Researcher: The target is a MaoC-like domain-containing protein from Pseudomonadota: MPCIQNLTFDEIELGQSAALTRTLSRADIDMFAAMSGDVNPAHMDEEFASSDIFHKFIAHGMWGGALISAVLGTELPGPGTIYLGQSLRFLRPIFLGDTVTVRVTVRGKNGNRHRVELDCELKNQDGNVVIEGTAEVVAPTEKICVERPTLPTVEVRRAETEVKPNSPDDQLPEAWQREGA

The starting nanobody, numbered sequentially along its chain, is: QVQLQESGGGLVQAGGSLTLSCAVSGLTFSIDLMGWFRQAPGKEREFVAAILWGSGSTYYTDSVKGRFTISRDNAKNTVFLQMNSLKPEDTAVYYCAAEVVLEGTRSSGGHEYNYWGQGTQVTVSS

The two are predicted to dock like this:
């Protein structure tokens, strides 16, 4: 039975690393916009996004930052971690359909306040670094092992439709129906 | 199937130098991290050095900083460990390791490398 197990400050060693891989979906873009309020047309408006700057929908930069947070909070150090600070440099856009690997790696430890400095990077499927940065956390001092929570299901996606169909509840685009398959 | 093969081990005088190499075959082209570990007789395997395959960032355990250098040749899928100023306490079997994170999966901290070589002996005489 899998659990989320943390690493305490004393267990953490230089060069330890944790990662996860995620493919940017349209649902991810819509969810991030909904929760953050960031409706920048580069992420939301097909006509604007395809015009000339990037030619495709792109992730919010902080969607990548959220993936770093997920690794820190669930994997290294994991549960009990207190997030103190984060620097980020956005090197390349993340386009819809890109697969990124986010990785955090222990750069340094300071026993005074149980502080750990981690290098952070996101790398796309082509091997290019798209985001780099550093994180500073307070590592937990007690061992924690709890049953891994299930991610909630995601349902709502609102795309702006040019067509004014009949009832909005009788037609759902095929792409959105296959999000989980 | 991915295979790691170390080479370059041997007997060397204290103060001397040695270069280990590790060639990766059967590759899926998604190596994320490579590292070197060592195990002395009667002791647990310990971390020595790691290199991120994309950025080239390097990490070292404190006892080897300033003496050992990890590097890579992306074209040949080969990682190297240059060991200088060797001491008798560096005597160990040295292992190469690689980590690959597949889509939809994750890697937890704790030096969880997917693939390991068979090891190469380094003996430092006093």

Modeller: Every structure and effect here comes from a computed prediction of the interface, and none is measured.

Researcher: The binder's Asp32 in CDR1 forms a salt bridge with target Lys123, while His111 in CDR3 hydrogen-bonds to target Glu13 and rests against Gln16. Is D32E with H111L a help, a hindrance, or neither for binding?

Modeller: A large predicted hindrance, with no reliable placement on the target. Glutamate keeps the charge but may overreach, and leucine's side chain cannot hydrogen-bond. Either could be responsible. The starting design remains the reference.

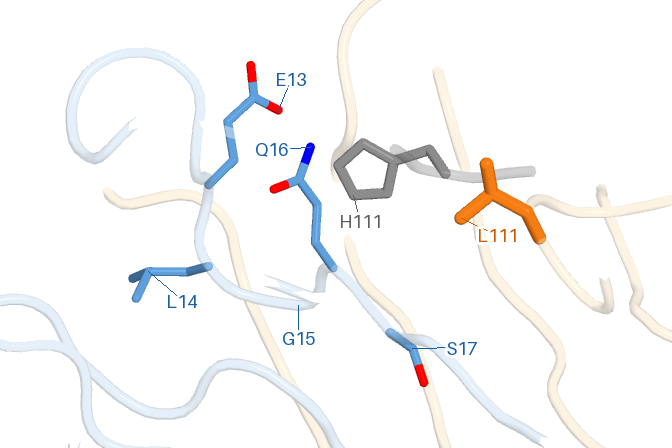
H111L overlaid on the reference pose near target Glu13 and Gln16, with the old side chain gray, the new one orange and target residues blue. These views use one predicted model apiece and draw its polar contacts as dashes; the text follows the consensus of the predictions, so the two can differ.

Researcher: Binder Leu33 lies against target Arg103, and Gly54 in CDR2 grazes target Lys123. After L33Y and G54L, does the binder attach better?

Modeller: No, it is predicted to attach far less well, so neither is kept. Its position becomes uncertain. Both mutations add bulk, which may crowd the target's strands.

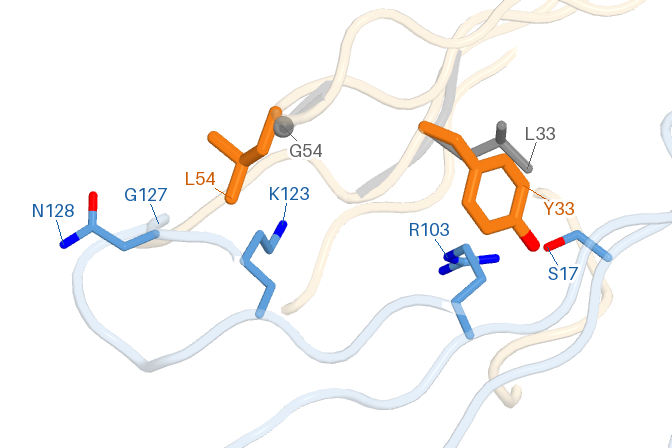
G54L and L33Y overlaid on the reference pose near target Arg103 and Lys123.

Researcher: In CDR3, Gly104 skims target Thr21, and His111 meets target Glu13 and Gln16. Is G104T with H111R a gain or a loss?

Modeller: Seemingly a heavy loss, with no convincing complex predicted, and the reference stands. Arginine might be expected to suit Glu13, but it may fit poorly, or threonine may restrict a bend that glycine allows.

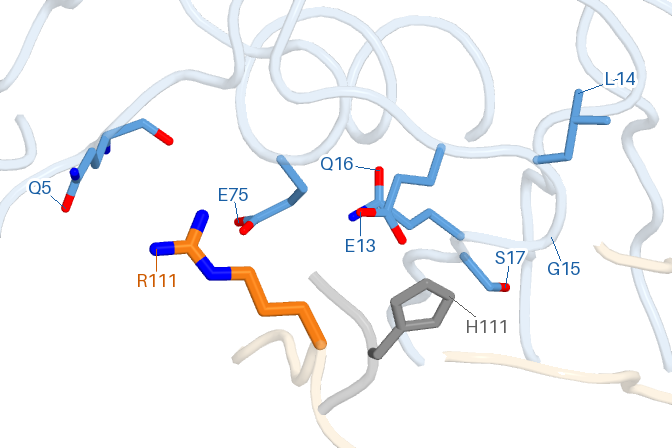
H111R overlaid on the reference pose near target Glu13, Gln16 and Glu75.

Researcher: Binder Tyr59 in CDR2 lies across target Gly15, Thr105, Val106, Arg107 and Asp119, hydrogen-bonding to the last. Binder Glu103 in CDR3 touches target Thr21 and Thr99 and hydrogen-bonds to Thr23. Do Y59W and E103F bring stronger binding?

Modeller: No, predicted binding weakens sharply, and both are dropped. There is no dependable pose to inspect, but each mutation replaces a hydrogen-bonding group with a bulkier ring, which may suit these polar partners badly.

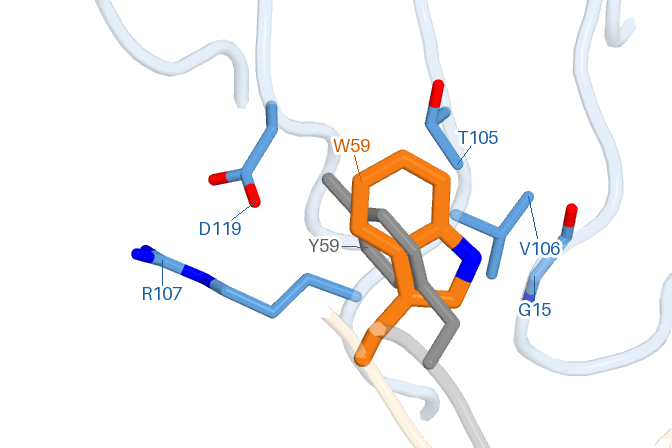
Y59W with target Gly15, Thr105, Arg107 and Asp119.

Researcher: Binder Leu33 leans on target Arg103, and Ser57 in CDR2 just reaches target Arg107. Do L33R and S57K undermine what the reference does well?

Modeller: No, they build on it in the prediction, and this mutant becomes the reference. Arg33 still lies against Arg103, despite their like charges, and hydrogen-bonds to the backbone of target Gly15. Lys57 brushes target Arg107, Asp119, Glu132 and Gly133. Binder Ser107 and Gly110 gain hydrogen bonds to the backbones of target Ala19 and Ser17 respectively, while binder Arg106 loses one to Thr74. Arginine's reach or lysine's acidic neighbours could explain the gain.

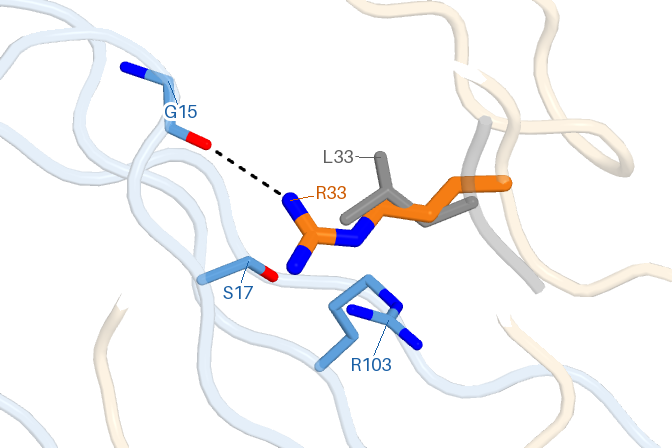
L33R with target Gly15, Ser17 and Arg103.

Researcher: In CDR2, Leu52 sits against target Arg103 and Glu121, and Tyr59 still hydrogen-bonds to target Asp119. What is your verdict on L52Q with Y59R: help, hindrance, or neither?

Modeller: A severe hindrance as modelled, so the reference is unchanged. The binder finds no settled position. Glutamine may sacrifice leucine's nonpolar packing, and arginine may be repelled by target Arg107.

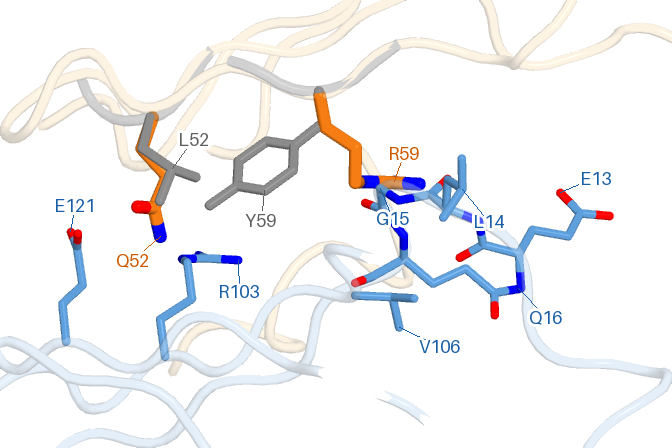
Y59R and L52Q overlaid on the reference pose near target Gly15, Arg103 and Glu121.

Researcher: Binder Gly54 only skirts target Lys123, Gly127 and Val129, as Ser108 in CDR3 does target Ser17, Ala18 and Glu75. Does the binder attach better after G54A and S108R?

Modeller: Yes, it is predicted to attach better, and both mutations join the reference. Ala54 packs against Lys123, and Arg108 hydrogen-bonds to the backbone of target Cys3, though close to the target's positive Arg148. Binder Arg33 also settles against Ser17, and binder Glu103 and Thr105 gain hydrogen bonds to target Thr99 and Thr21 respectively. A methyl at 54 may fill a gap too small for the earlier leucine, but neither mutation is tested alone.

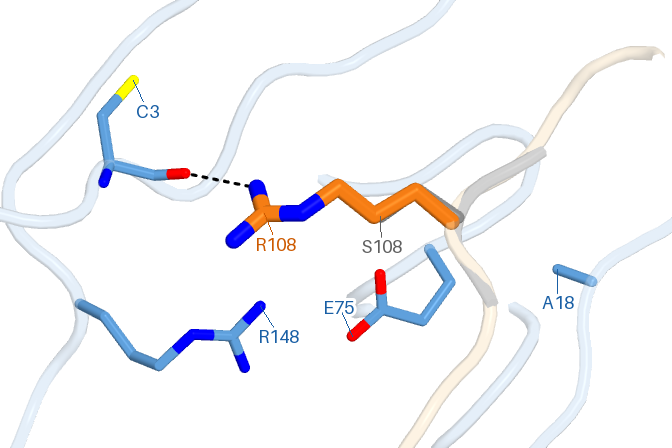
S108R with target Cys3, Glu75 and Arg148.

Researcher: Binder Tyr59 covers target Gly15, Thr105, Arg107 and Asp119. Gly109 in CDR3 lightly contacts target Leu7, Ser17, Ala18, Glu75 and Leu76. Is Y59D with G109S a gain or a loss?

Modeller: Seemingly a large loss, with no trustworthy pose computed, and neither is retained. Aspartate removes the ring and puts negative charge near Asp119, while serine may crowd the CDR3 loop.

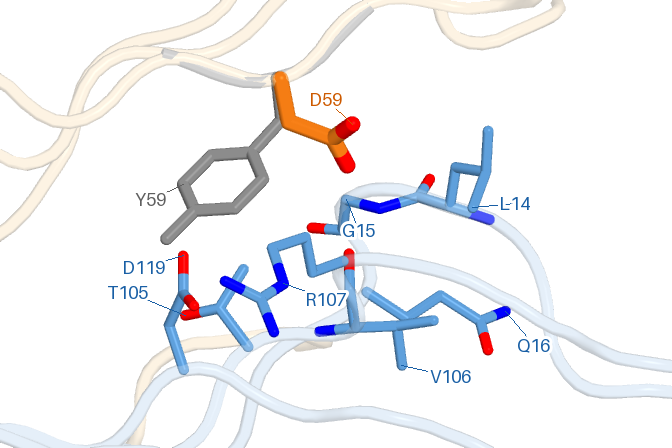
Y59D overlaid on the reference pose near target Thr105, Arg107 and Asp119.

Researcher: Ser55 in CDR2 hydrogen-bonds to target Glu121, and binder Gly109 has those same light contacts. Do S55R and G109L give stronger binding than the reference?

Modeller: No, modelled binding is much weaker, and the reference holds. Arg55 rests on target Val129 and forms a salt bridge with Glu132, but the Glu121 bond is gone. Leu109 only grazes target Ser17 and Ala18. The new salt bridge apparently cannot offset the lost bond, a disturbed CDR3, or both.

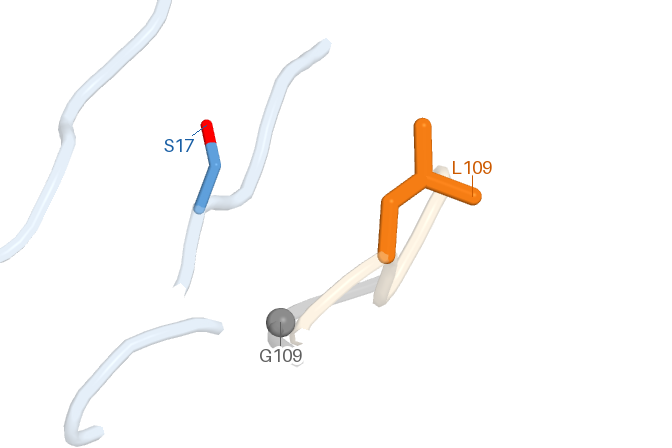
G109L near target Ser17, with the previous binder overlaid on the mutant's pose.

Researcher: Binder Tyr59 bonds to target Asp119 beside Arg107, and binder Gly110 pairs backbone to backbone with target Ser17. Do Y59R and G110A undermine the reference?

Modeller: Yes, they are predicted to undermine it badly, and both are discarded. No clear binding arrangement emerges. Y59R has now fared poorly with different partners, which casts suspicion on it, though alanine could also distort the backbone pairing.

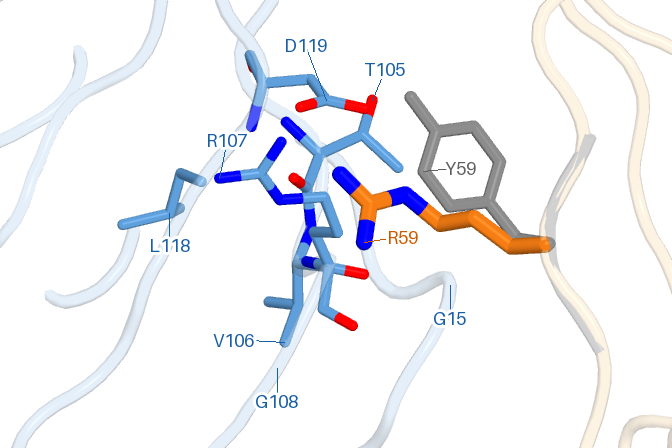
Y59R overlaid on the reference pose near target Thr105, Arg107 and Asp119.

Researcher: Binder Ser55 bonds to target Glu121, and Glu99 in CDR3 forms a salt bridge with target Arg103. Would you call S55N with E99R a help or a hindrance?

Modeller: A major predicted hindrance, leaving the pose unresolved and the reference as it is. Reversing the charge at 99 probably creates repulsion with Arg103, which already has binder Arg33 beside it. Asparagine may also be too long to reproduce serine's bond.

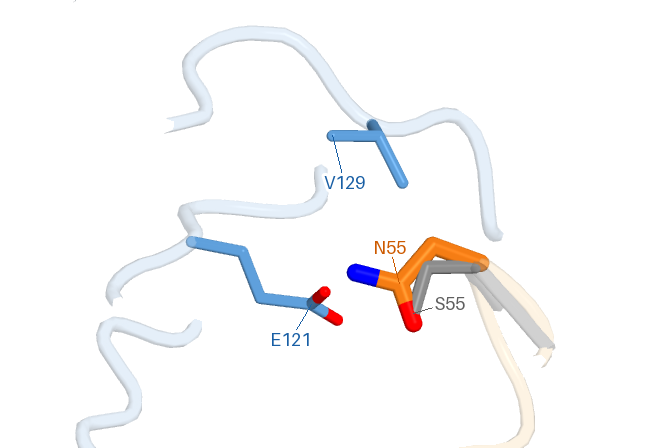
S55N overlaid on the reference pose near target Glu121 and Val129.

Researcher: Binder Arg108 bonds to target Cys3 and sits near Arg148. Binder His111 bonds to target Glu13 and touches Gly15 and Gln16. After R108P and H111F, is attachment better?

Modeller: Yes, predicted attachment improves, making this the new reference. Pro108 gives up the Cys3 bond and only skims target Ser17, Ala18 and Glu75. Phe111 lies across Glu13, Gly15 and Gln16. Binder Gly109 gains a backbone hydrogen bond with Glu75, while Arg33 loses its packing against Ser17. Proline may shape the loop and relieve repulsion from Arg148, and phenylalanine may preserve a useful flat ring. Their contributions cannot be separated.

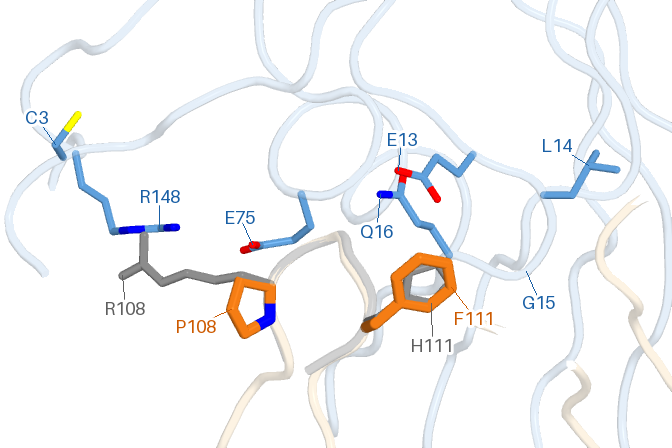
H111F and R108P with target Cys3, Glu13, Gln16, Glu75 and Arg148.

Researcher: Binder Ser55 still bonds to target Glu121, and Leu102 in CDR3 has a glancing contact with target Thr21. Is S55V with L102I a gain or a loss?

Modeller: Seemingly a large loss in the prediction, so neither carries forward. Val55 packs against target Val129 without the Glu121 bond, and Ile102 remains marginal. Binder Leu52 loses its packing against target Arg103 and Glu121, and Gly109 loses its bond to target Glu75. The missing hydroxyl looks the likelier cause, although isoleucine could alter CDR3.

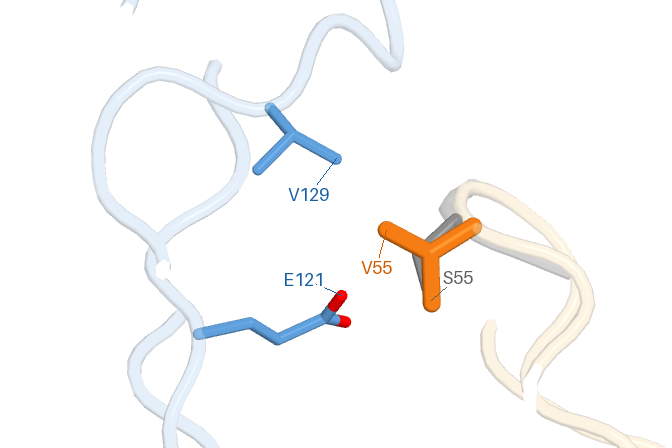
S55V with target Glu121 and Val129.

Researcher: With binder Ser55 bonded to target Glu121 and binder Gly109 to the backbone of target Glu75, do S55G and G109L strengthen binding?

Modeller: No, computed binding weakens greatly, and the reference stays. Gly55 reaches Glu121 through its backbone instead, and Leu109 touches Glu75 but loses the backbone bond. Those substitute contacts may be poorer, or the loops may be less well held.

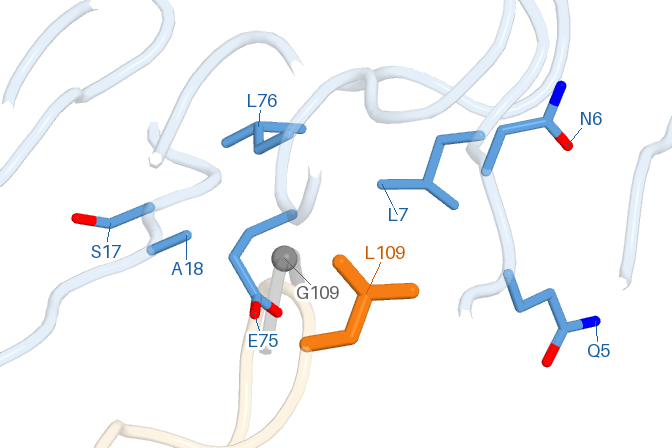
G109L with target Leu7, Ser17, Glu75 and Leu76.

Researcher: Binder Gly104 now makes a backbone hydrogen bond to target Thr21, as Gly109 does to target Glu75. Do G104T and G109H undermine what the reference achieves?

Modeller: Yes, they undermine it severely in the prediction. Both bonds disappear, leaving Thr104 brushing Thr21 and His109 just reaching target Asn6, Leu7 and Ser17. Binder Arg106 gains packing against Glu75, but binder Glu103 loses its hold on target Thr23 and Thr99. Replacing either glycine may force the loop out of shape.

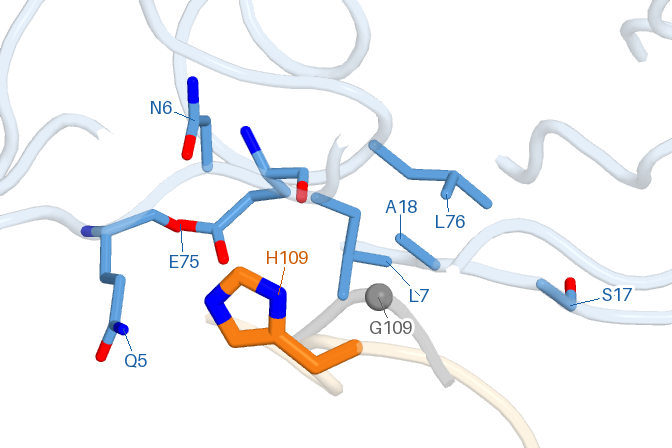
G109H with target Asn6, Leu7, Ser17 and Glu75.

Researcher: Which design comes out best overall?

Modeller: The one carrying L33R, G54A, S57K, R108P and H111F, with a confidently modelled interface and far better predicted binding than the start: QVQLQESGGGLVQAGGSLTLSCAVSGLTFSIDRMGWFRQAPGKEREFVAAILWASGKTYYTDSVKGRFTISRDNAKNTVFLQMNSLKPEDTAVYYCAAEVVLEGTRSPGGFEYNYWGQGTQVTVSS

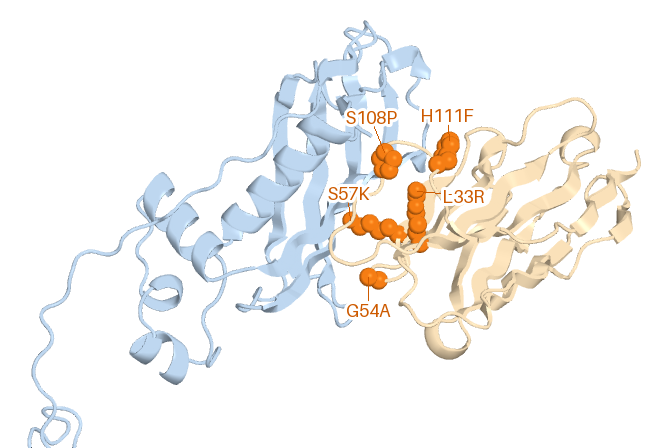
The whole final complex, with the target pale blue, the binder pale orange and side chains that differ from the start as orange spheres.

Researcher: What does this target want from a binder?

Modeller: The predictions favor a CDR3 that pairs its backbone with a target strand: binder Thr105, Ser107 and Gly110 meet target Thr21, Ala19 and Ser17. They favor glycines at binder positions 104, 109 and 110, and proline at 108 together with phenylalanine at 111.

Charged partners support that pairing. Binder Asp32 and Glu99 meet target Lys123 and Arg103, while binder Lys57 and Arg106 form salt bridges with target Glu132 and Glu75. Binder Glu103 hydrogen-bonds to target Thr23 and Thr99, and Arg33 is accommodated despite a like-charged neighbour. In CDR2, the favored side chains are leucine at 52 and a small alanine at 54 for packing, serine at 55 for target Glu121, and tyrosine at 59 for both its ring and its bond to target Asp119.

Because the mutations come in pairs, each single-position preference is an inference. Still, the predictions argue against replacing Tyr59 or Ser55, adding side chains at those CDR3 glycines, or reversing the charge of Glu99.